# Changes to a minibinder against methylmalonyl-CoA epimerase

The target was methylmalonyl-CoA epimerase from Eisenbacteria bacterium.

Target sequence: MSGSAGRESDGAIHGIAHVAIAVRDADAVAERFVAAFSAVRGGEEALDGGALRVLFLHLGPLTLELLEPRSPDHTVARFLAARGPGLHHVSLEVDDVAKALARARAAGVEAVDPEPRTGAHGSRVAFLHPQSLFGVLVELCQSENG

Starting minibinder: REERERRVDALERRAYAALAQLLPERAEQFRQVLEFLFALARAHPDNARLVEQIMTLVELLIGMMEITAEELRRQ

In silico complex, binder last:
């Protein structure tokens, strides 16, 4: 018998859950990603009361989220005004978001969310402050387990 | 399996070569993401899923940087 027992939840990173990209025109960007990089459209959702459109793309093992704000007051709209289109955040899939958050803090990474909260689709999430991560906004995401 | 590590190293060289073609302001945004991604990959060398996802993302970033650089030269 090889291998360890099933890994206990210790905040391990299992992979990238998704990469979110701020865009002004999600349909135009999706067409370019399909043509240039062989991405596949995967649908879309409206979030934040319709103020944010999220268009999903699949690129091999990656899920991309194109974030198109529908309101100038949305935080993504402010991101676009200040920095232009580009990477908004990286979401890391972890087996235990509370433990992953604790590990990050012990390593000197500050949290935007001091405790995990409920995210989309029943997930549990916590954002890490970009100051200590080269300016990259990182989301830790634990998928709901049955 | 050191083939994956060699692929990561080669990809890093390509990414930074592409970065060198951009104006400093635009390059800084990409540099931050690249530094994070390669640090993450090297912290988890045995996580094949994560490393493959990172390499795919870096390939995408290289493509985006090359398109951006070409657009600047056409101005």

All structures and outcomes described here were predicted by a model, and none came from an experiment.

## 1. Mutant E35W, L50M, Q53S

In the starting binder, Glu35 of helix 2 lay against target Phe134, and Leu50 of helix 3 against target Ile13 and Gly15. Nearby, Gln53 touched target Gly15, Ile16, Pro61 and Leu62, hydrogen-bonding to the backbones of Ile16 and Pro61. The three changes were predicted to diminish binding sharply, and no reliable complex emerged. Serine may have been too short to preserve those bonds, though its effect was not isolated.

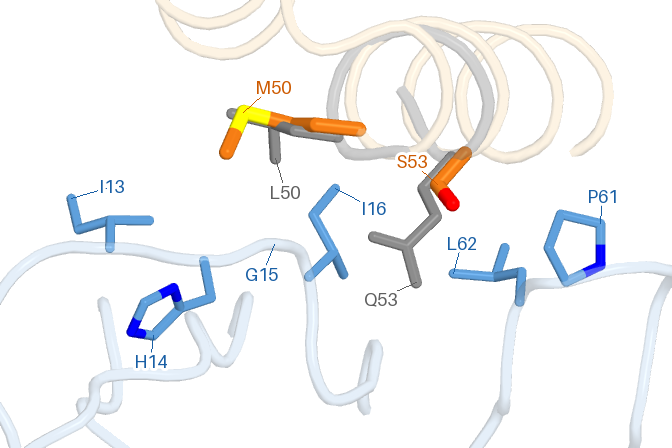
Q53S and L50M near target Ile13, Gly15, Ile16, Pro61 and Leu62, with old side chains gray, new ones orange and target residues blue. Dashes in these pictures mark polar contacts in a single prediction; only those that persist from model to model count as bonds in the text.

## 2. Mutant P45I

Binder Pro45, in a loop, had no lasting contact with the target. The mutant was predicted to bind worse. Isoleucine made no lasting contact either. Binder Arg49 gained a hydrogen bond to the backbone of target His14, but Leu40 and Leu50 lost target Leu92 and Ile13, respectively. Proline's rigidity may have helped position the flanking helices.

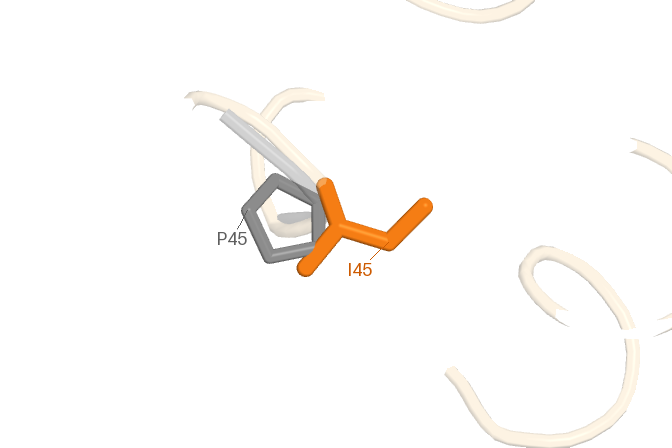
P45I, with no target residue close enough to be drawn.

## 3. Mutant L60T

Leu60, on binder helix 3, nestled among target Phe33, Phe37, Leu59 and Leu64. A weaker binder was expected from this change. Threonine reached only Phe37, and binder Gln32 lost target Phe134. The smaller, more polar side chain probably left this hydrophobic pocket underfilled.

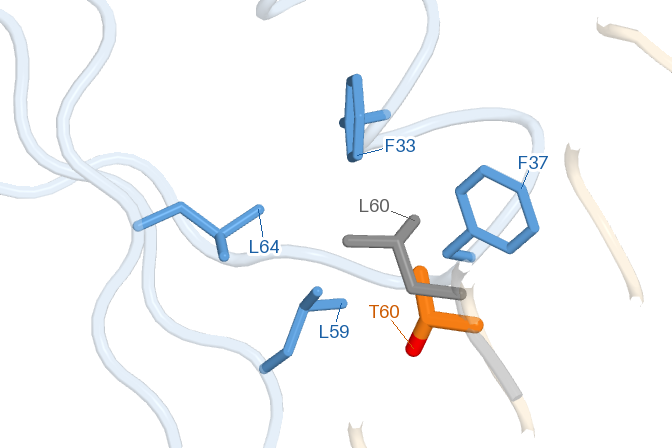
L60T beside target Phe33, Phe37, Leu59 and Leu64.

## 4. Mutant Q32Y, E35I, F36D

All three original residues of binder helix 2 touched target Phe134, and Phe36 also met target Val90, Val136 and Val138. The mutant was inferior by the score. Tyr32 only grazed target Phe134 and Gly135, and Ile35 had no stable partner. Asp36 touched Phe134 and hydrogen-bonded to its backbone but missed the valines. Binder Leu40 and Asn47 also lost contacts. A charge beside nonpolar valines was a plausible, though unseparated, cause.

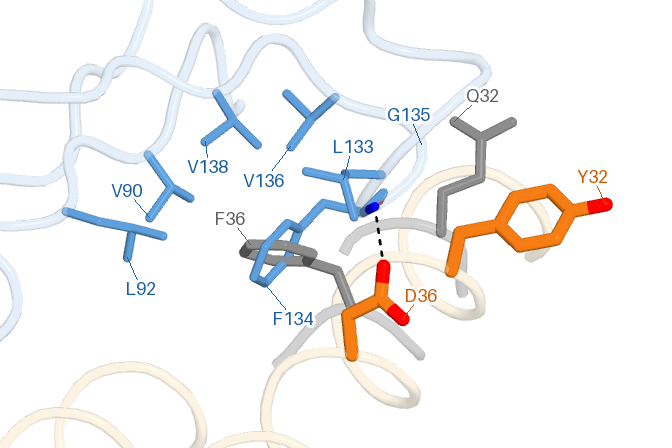
F36D and Q32Y near target Val90, Phe134, Val136 and Val138.

## 5. Mutant E35M, L60F, L61I

Binder Glu35 rested on target Phe134, Leu60 occupied the pocket around target Phe33 and Phe37, and Leu61 had no consistent partner. Together the changes were predicted to boost binding, and all three were carried into the working design. Phe60 kept leucine's four contacts and added target Ile21, while Met35 stayed on Phe134 and Ile61 remained unengaged. Fuller packing of the pocket may have helped, but the gain could not be assigned to one change.

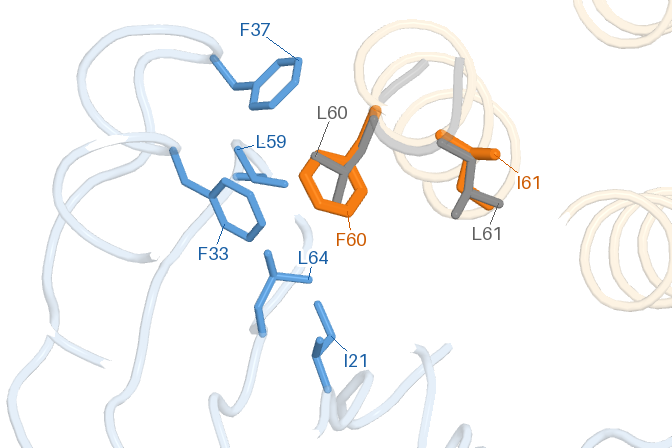
L60F and L61I near target Ile21, Phe33, Phe37, Leu59 and Leu64.

## 6. Mutant Q29F, L50F, F60Y

Binder Gln29, on helix 2, brushed target Arg83 and Pro85; Leu50 lay on target Ile13 and Gly15; and Phe60 filled its pocket. This mutant was predicted to bind far worse than the working design and could not be placed with confidence. Burying tyrosine's hydroxyl or crowding position 50 might have been costly, but no contacts were available to tell.

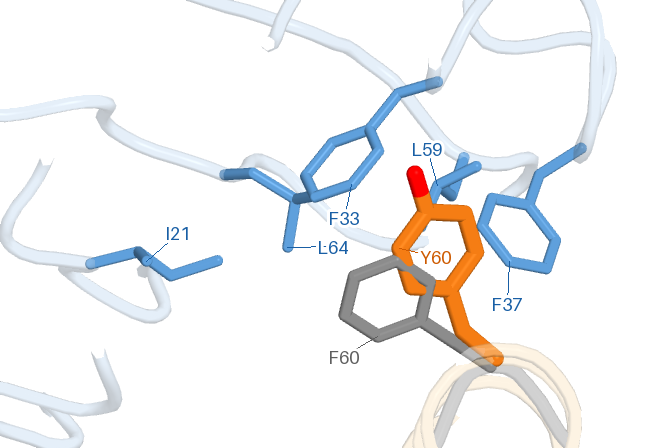
F60Y, laid onto the earlier design's pose, among target Ile21, Phe33, Phe37, Leu59 and Leu64.

## 7. Mutant V33W

Val33, on binder helix 2, touched only target Leu87. The mutant was superior by the score and became the working design. Tryptophan retained Leu87 and extended to target His89, Val90 and Val136, and binder Ile61 now met Leu87 too. The broad indole ring probably covered strand surface beyond valine's reach.

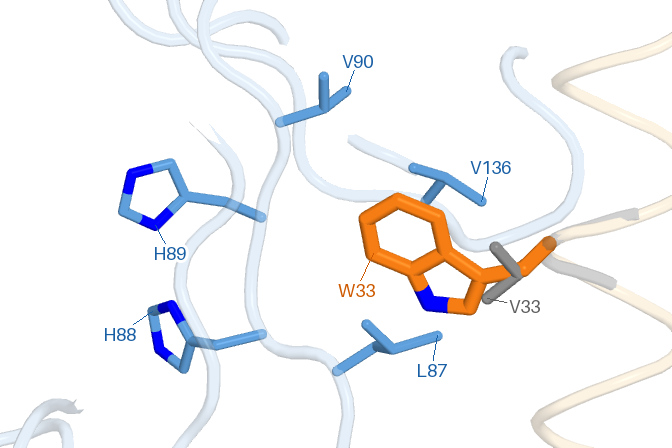
V33W beside target Leu87, His89, Val90 and Val136.

## 8. Mutant L50M, F60K, E71S

On binder helix 3, Leu50 contacted target Ile13 and Gly15, Phe60 sat in its pocket, and Glu71 formed a salt bridge with target Arg32. A much weaker binder was expected from the combination. Met50 preserved both contacts, but Lys60 kept only target Leu59 and Ser71 lost the bridge. Binder Leu40 and Ile67 lost target Leu92 and Phe37, while Gln29 gained a hydrogen bond to the backbone of target Leu87. A charge at the hydrophobic pocket seemed the likeliest liability.

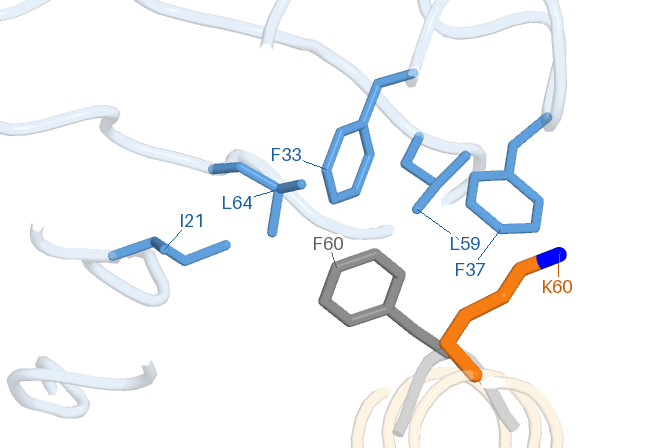
F60K beside target Ile21, Phe33, Phe37, Leu59 and Leu64.

## 9. Mutant F60H

Binder Phe60 contacted target Ile21, Phe33, Phe37, Leu59 and Leu64. Histidine here was predicted to diminish binding. It held only Leu59, and binder Ile67 again lost Phe37. Aromatic character alone apparently did not suffice when the ring was smaller and polar.

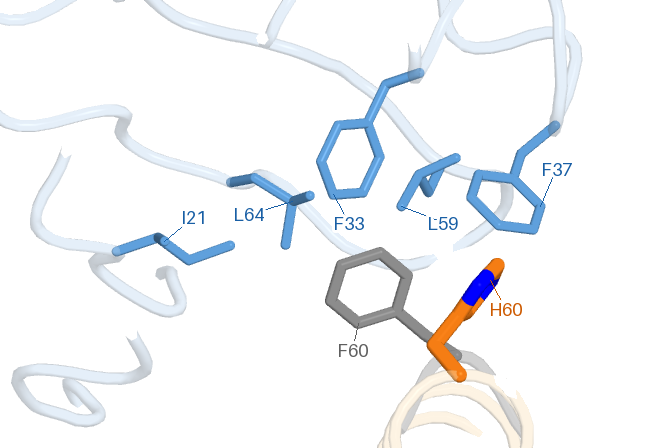
F60H beside target Ile21, Phe33, Phe37, Leu59 and Leu64.

## 10. Mutant W33L, F36M, L57F

Binder Trp33 and Phe36 covered neighboring patches that shared target Val90 and Val136, while Leu57 of helix 3 touched target Val19 and Leu62. By the score, the mutant was markedly inferior. Leu33 gave up target His89 and Val90, and Met36 gave up target Leu133 and Val138. Binder Ala39 and Ile61 lost contacts too, although Phe57 added Val90 and Thr56 gained target Leu59. The results suggested that hydrophobicity without the two large rings was not enough, though Phe57 may have contributed.

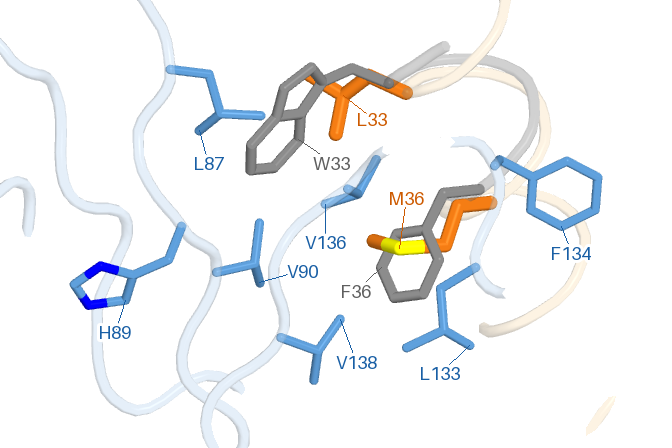
F36M and W33L near target Leu87, His89, Val90, Leu133, Val136 and Val138.

## 11. Mutant M64W

Met64, on binder helix 3, leaned on target Phe33 and Phe37. The mutant was predicted to bind about equally well and was not adopted. Tryptophan met target Ile21, Gly86 and Leu87 instead, perhaps trading one patch for another of similar value.

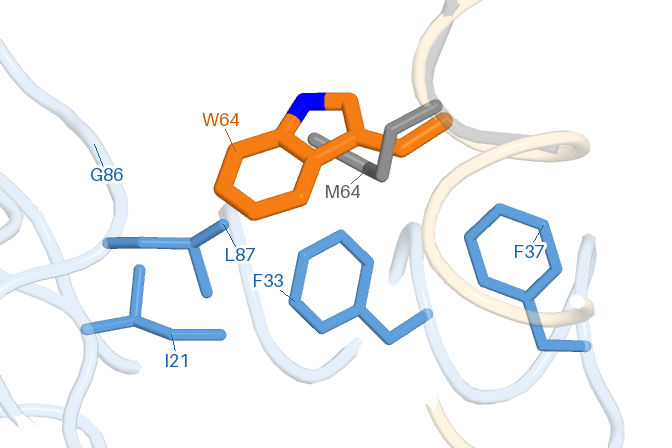
M64W near target Ile21, Phe33, Phe37, Gly86 and Leu87.

## 12. Mutant M35R

Binder Met35 touched only target Phe134. Arginine left predicted binding essentially unchanged, and methionine was retained. The new side chain also lay on Phe134, possibly because its long aliphatic stem could stand in for methionine.

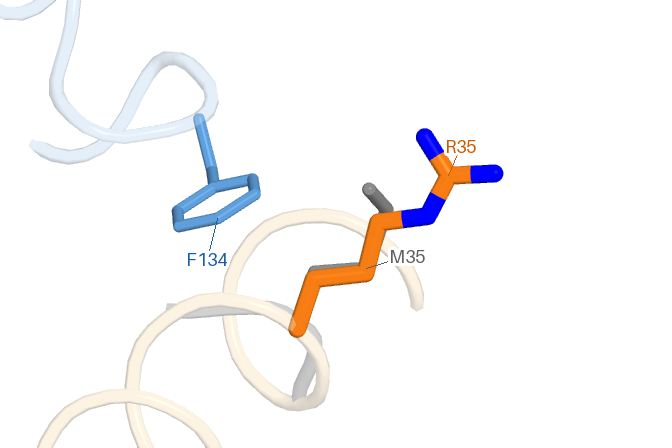
M35R beside target Phe134.

## 13. Mutant N47Q

Asn47, in a binder loop, hydrogen-bonded to the backbone of target Ile13. The mutant was comparable by the score, so asparagine stayed. Glutamine lost the bond and rested against target His14, suggesting that the bond was either minor or replaceable.

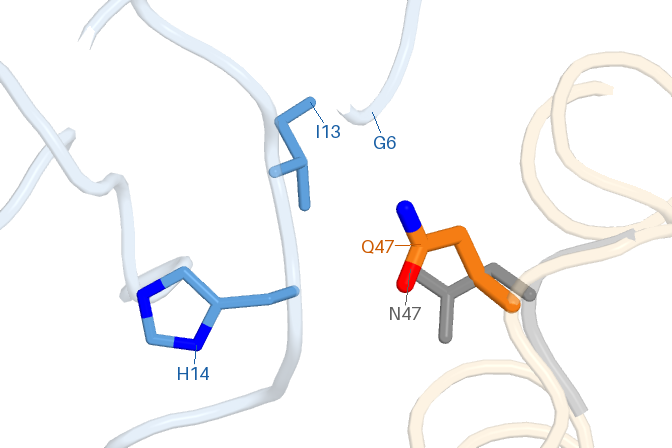
N47Q near target Gly6, Ile13 and His14.

## 14. Mutant R49K

Arg49, on binder helix 3, made only glancing contact with target His14. Neither a stronger nor a weaker binder was expected, and the working design stood. Lysine likewise skimmed His14, consistent with a conservative swap at the interface edge. Binder Gln29 gained a hydrogen bond to the backbone of target Leu87, without evident benefit.

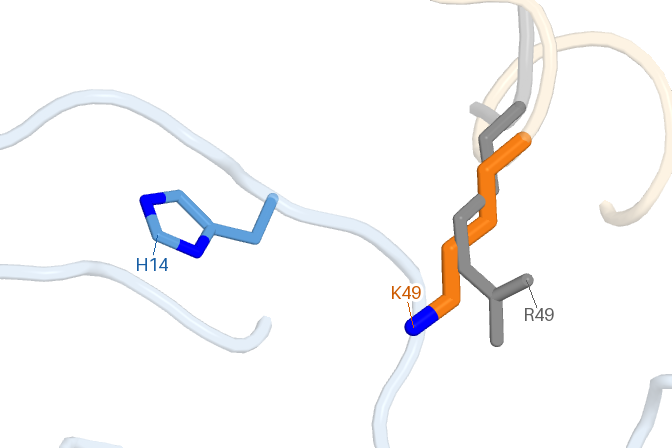
R49K beside target His14.

## 15. Mutant F36K, I61V, E71H

Binder Phe36 contacted target Val90, Leu133, Phe134, Val136 and Val138; Ile61 touched target Leu87; and Glu71 paired with target Arg32. These changes were predicted to diminish binding severely, leaving no trustworthy pose. Lysine on the nonpolar patch was a plausible cause, but this mutant could not separate it from the other two changes.

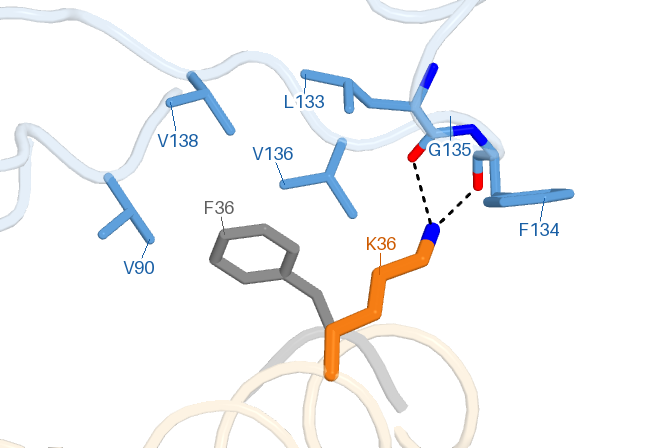
F36K near target Val90, Leu133, Phe134, Val136 and Val138.

## 16. Mutant E71R

This change reversed the charge of binder Glu71, the salt-bridge partner of target Arg32. Predicted binding was about the same, and glutamate was kept. Arg71 made no persistent contact. The bridge therefore appeared dispensable, making its loss an unlikely explanation for mutants 8 and 15.

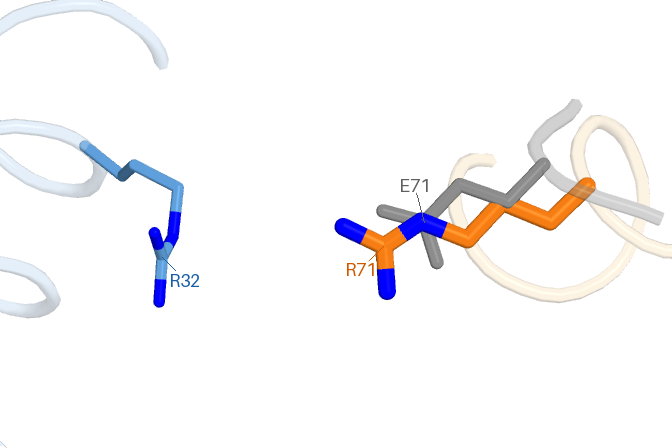
E71R near target Arg32.

## 17. Mutant F36K

Binder Phe36, seated on the hydrophobic patch around target Val90 and Phe134, was changed alone. The mutant was predicted to bind far worse and yielded no dependable complex. This change was thus sufficient to account for mutant 15, probably because it both removed the ring and brought a charge to a nonpolar surface.

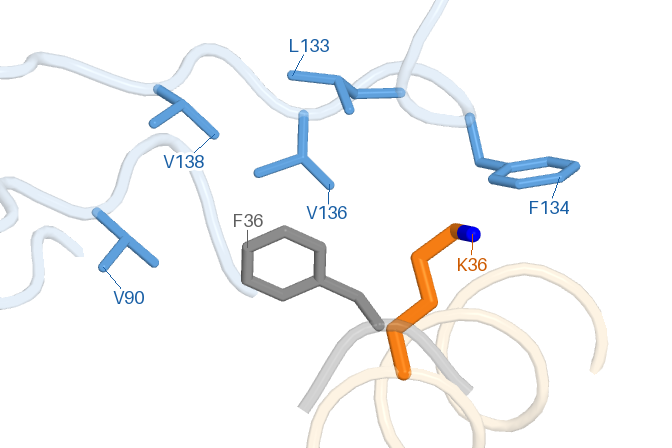
F36K beside target Val90, Leu133, Phe134, Val136 and Val138.

## Final design and target preferences

The best design was mutant 7, carrying V33W, E35M, L60F and L61I. It was predicted to bind far better than the starting design, with a confidently modelled interface.

Final sequence: REERERRVDALERRAYAALAQLLPERAEQFRQWLMFLFALARAHPDNARLVEQIMTLVEFIIGMMEITAEELRRQ

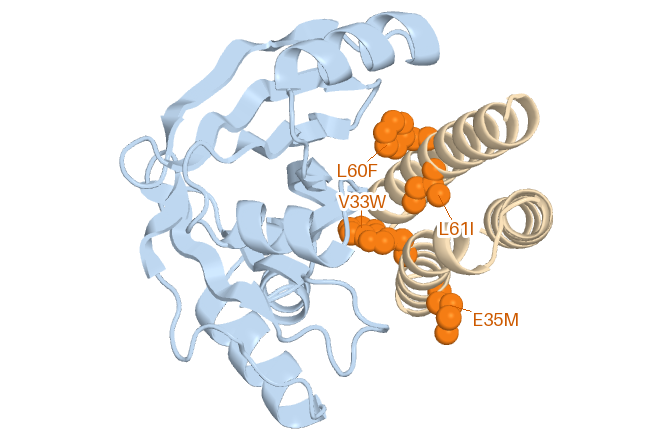
The final complex, with the target pale blue, the binder pale orange and side chains that differ from the start as orange spheres.

The predictions favored large hydrophobic rings at three binder positions. Trp33 spanned target Leu87, His89, Val90 and Val136; Phe36 covered target Val90, Leu133, Phe134, Val136 and Val138; and Phe60 filled the pocket of target Ile21, Phe33, Phe37, Leu59 and Leu64, although its advantage over leucine was never isolated. Binder Leu40, Leu50, Leu57 and Ile67 extended the nonpolar surface, and Gln53 supplied hydrogen bonds to the target backbone, but none of these was tested alone.

Other binder positions were more permissive, accepting arginine at 35 and 71, glutamine at 47, lysine at 49 and tryptophan at 64 with no predicted gain. The predictions favored keeping Pro45 in the binder loop and avoiding small or polar residues at position 60 and, above all, a charge at position 36.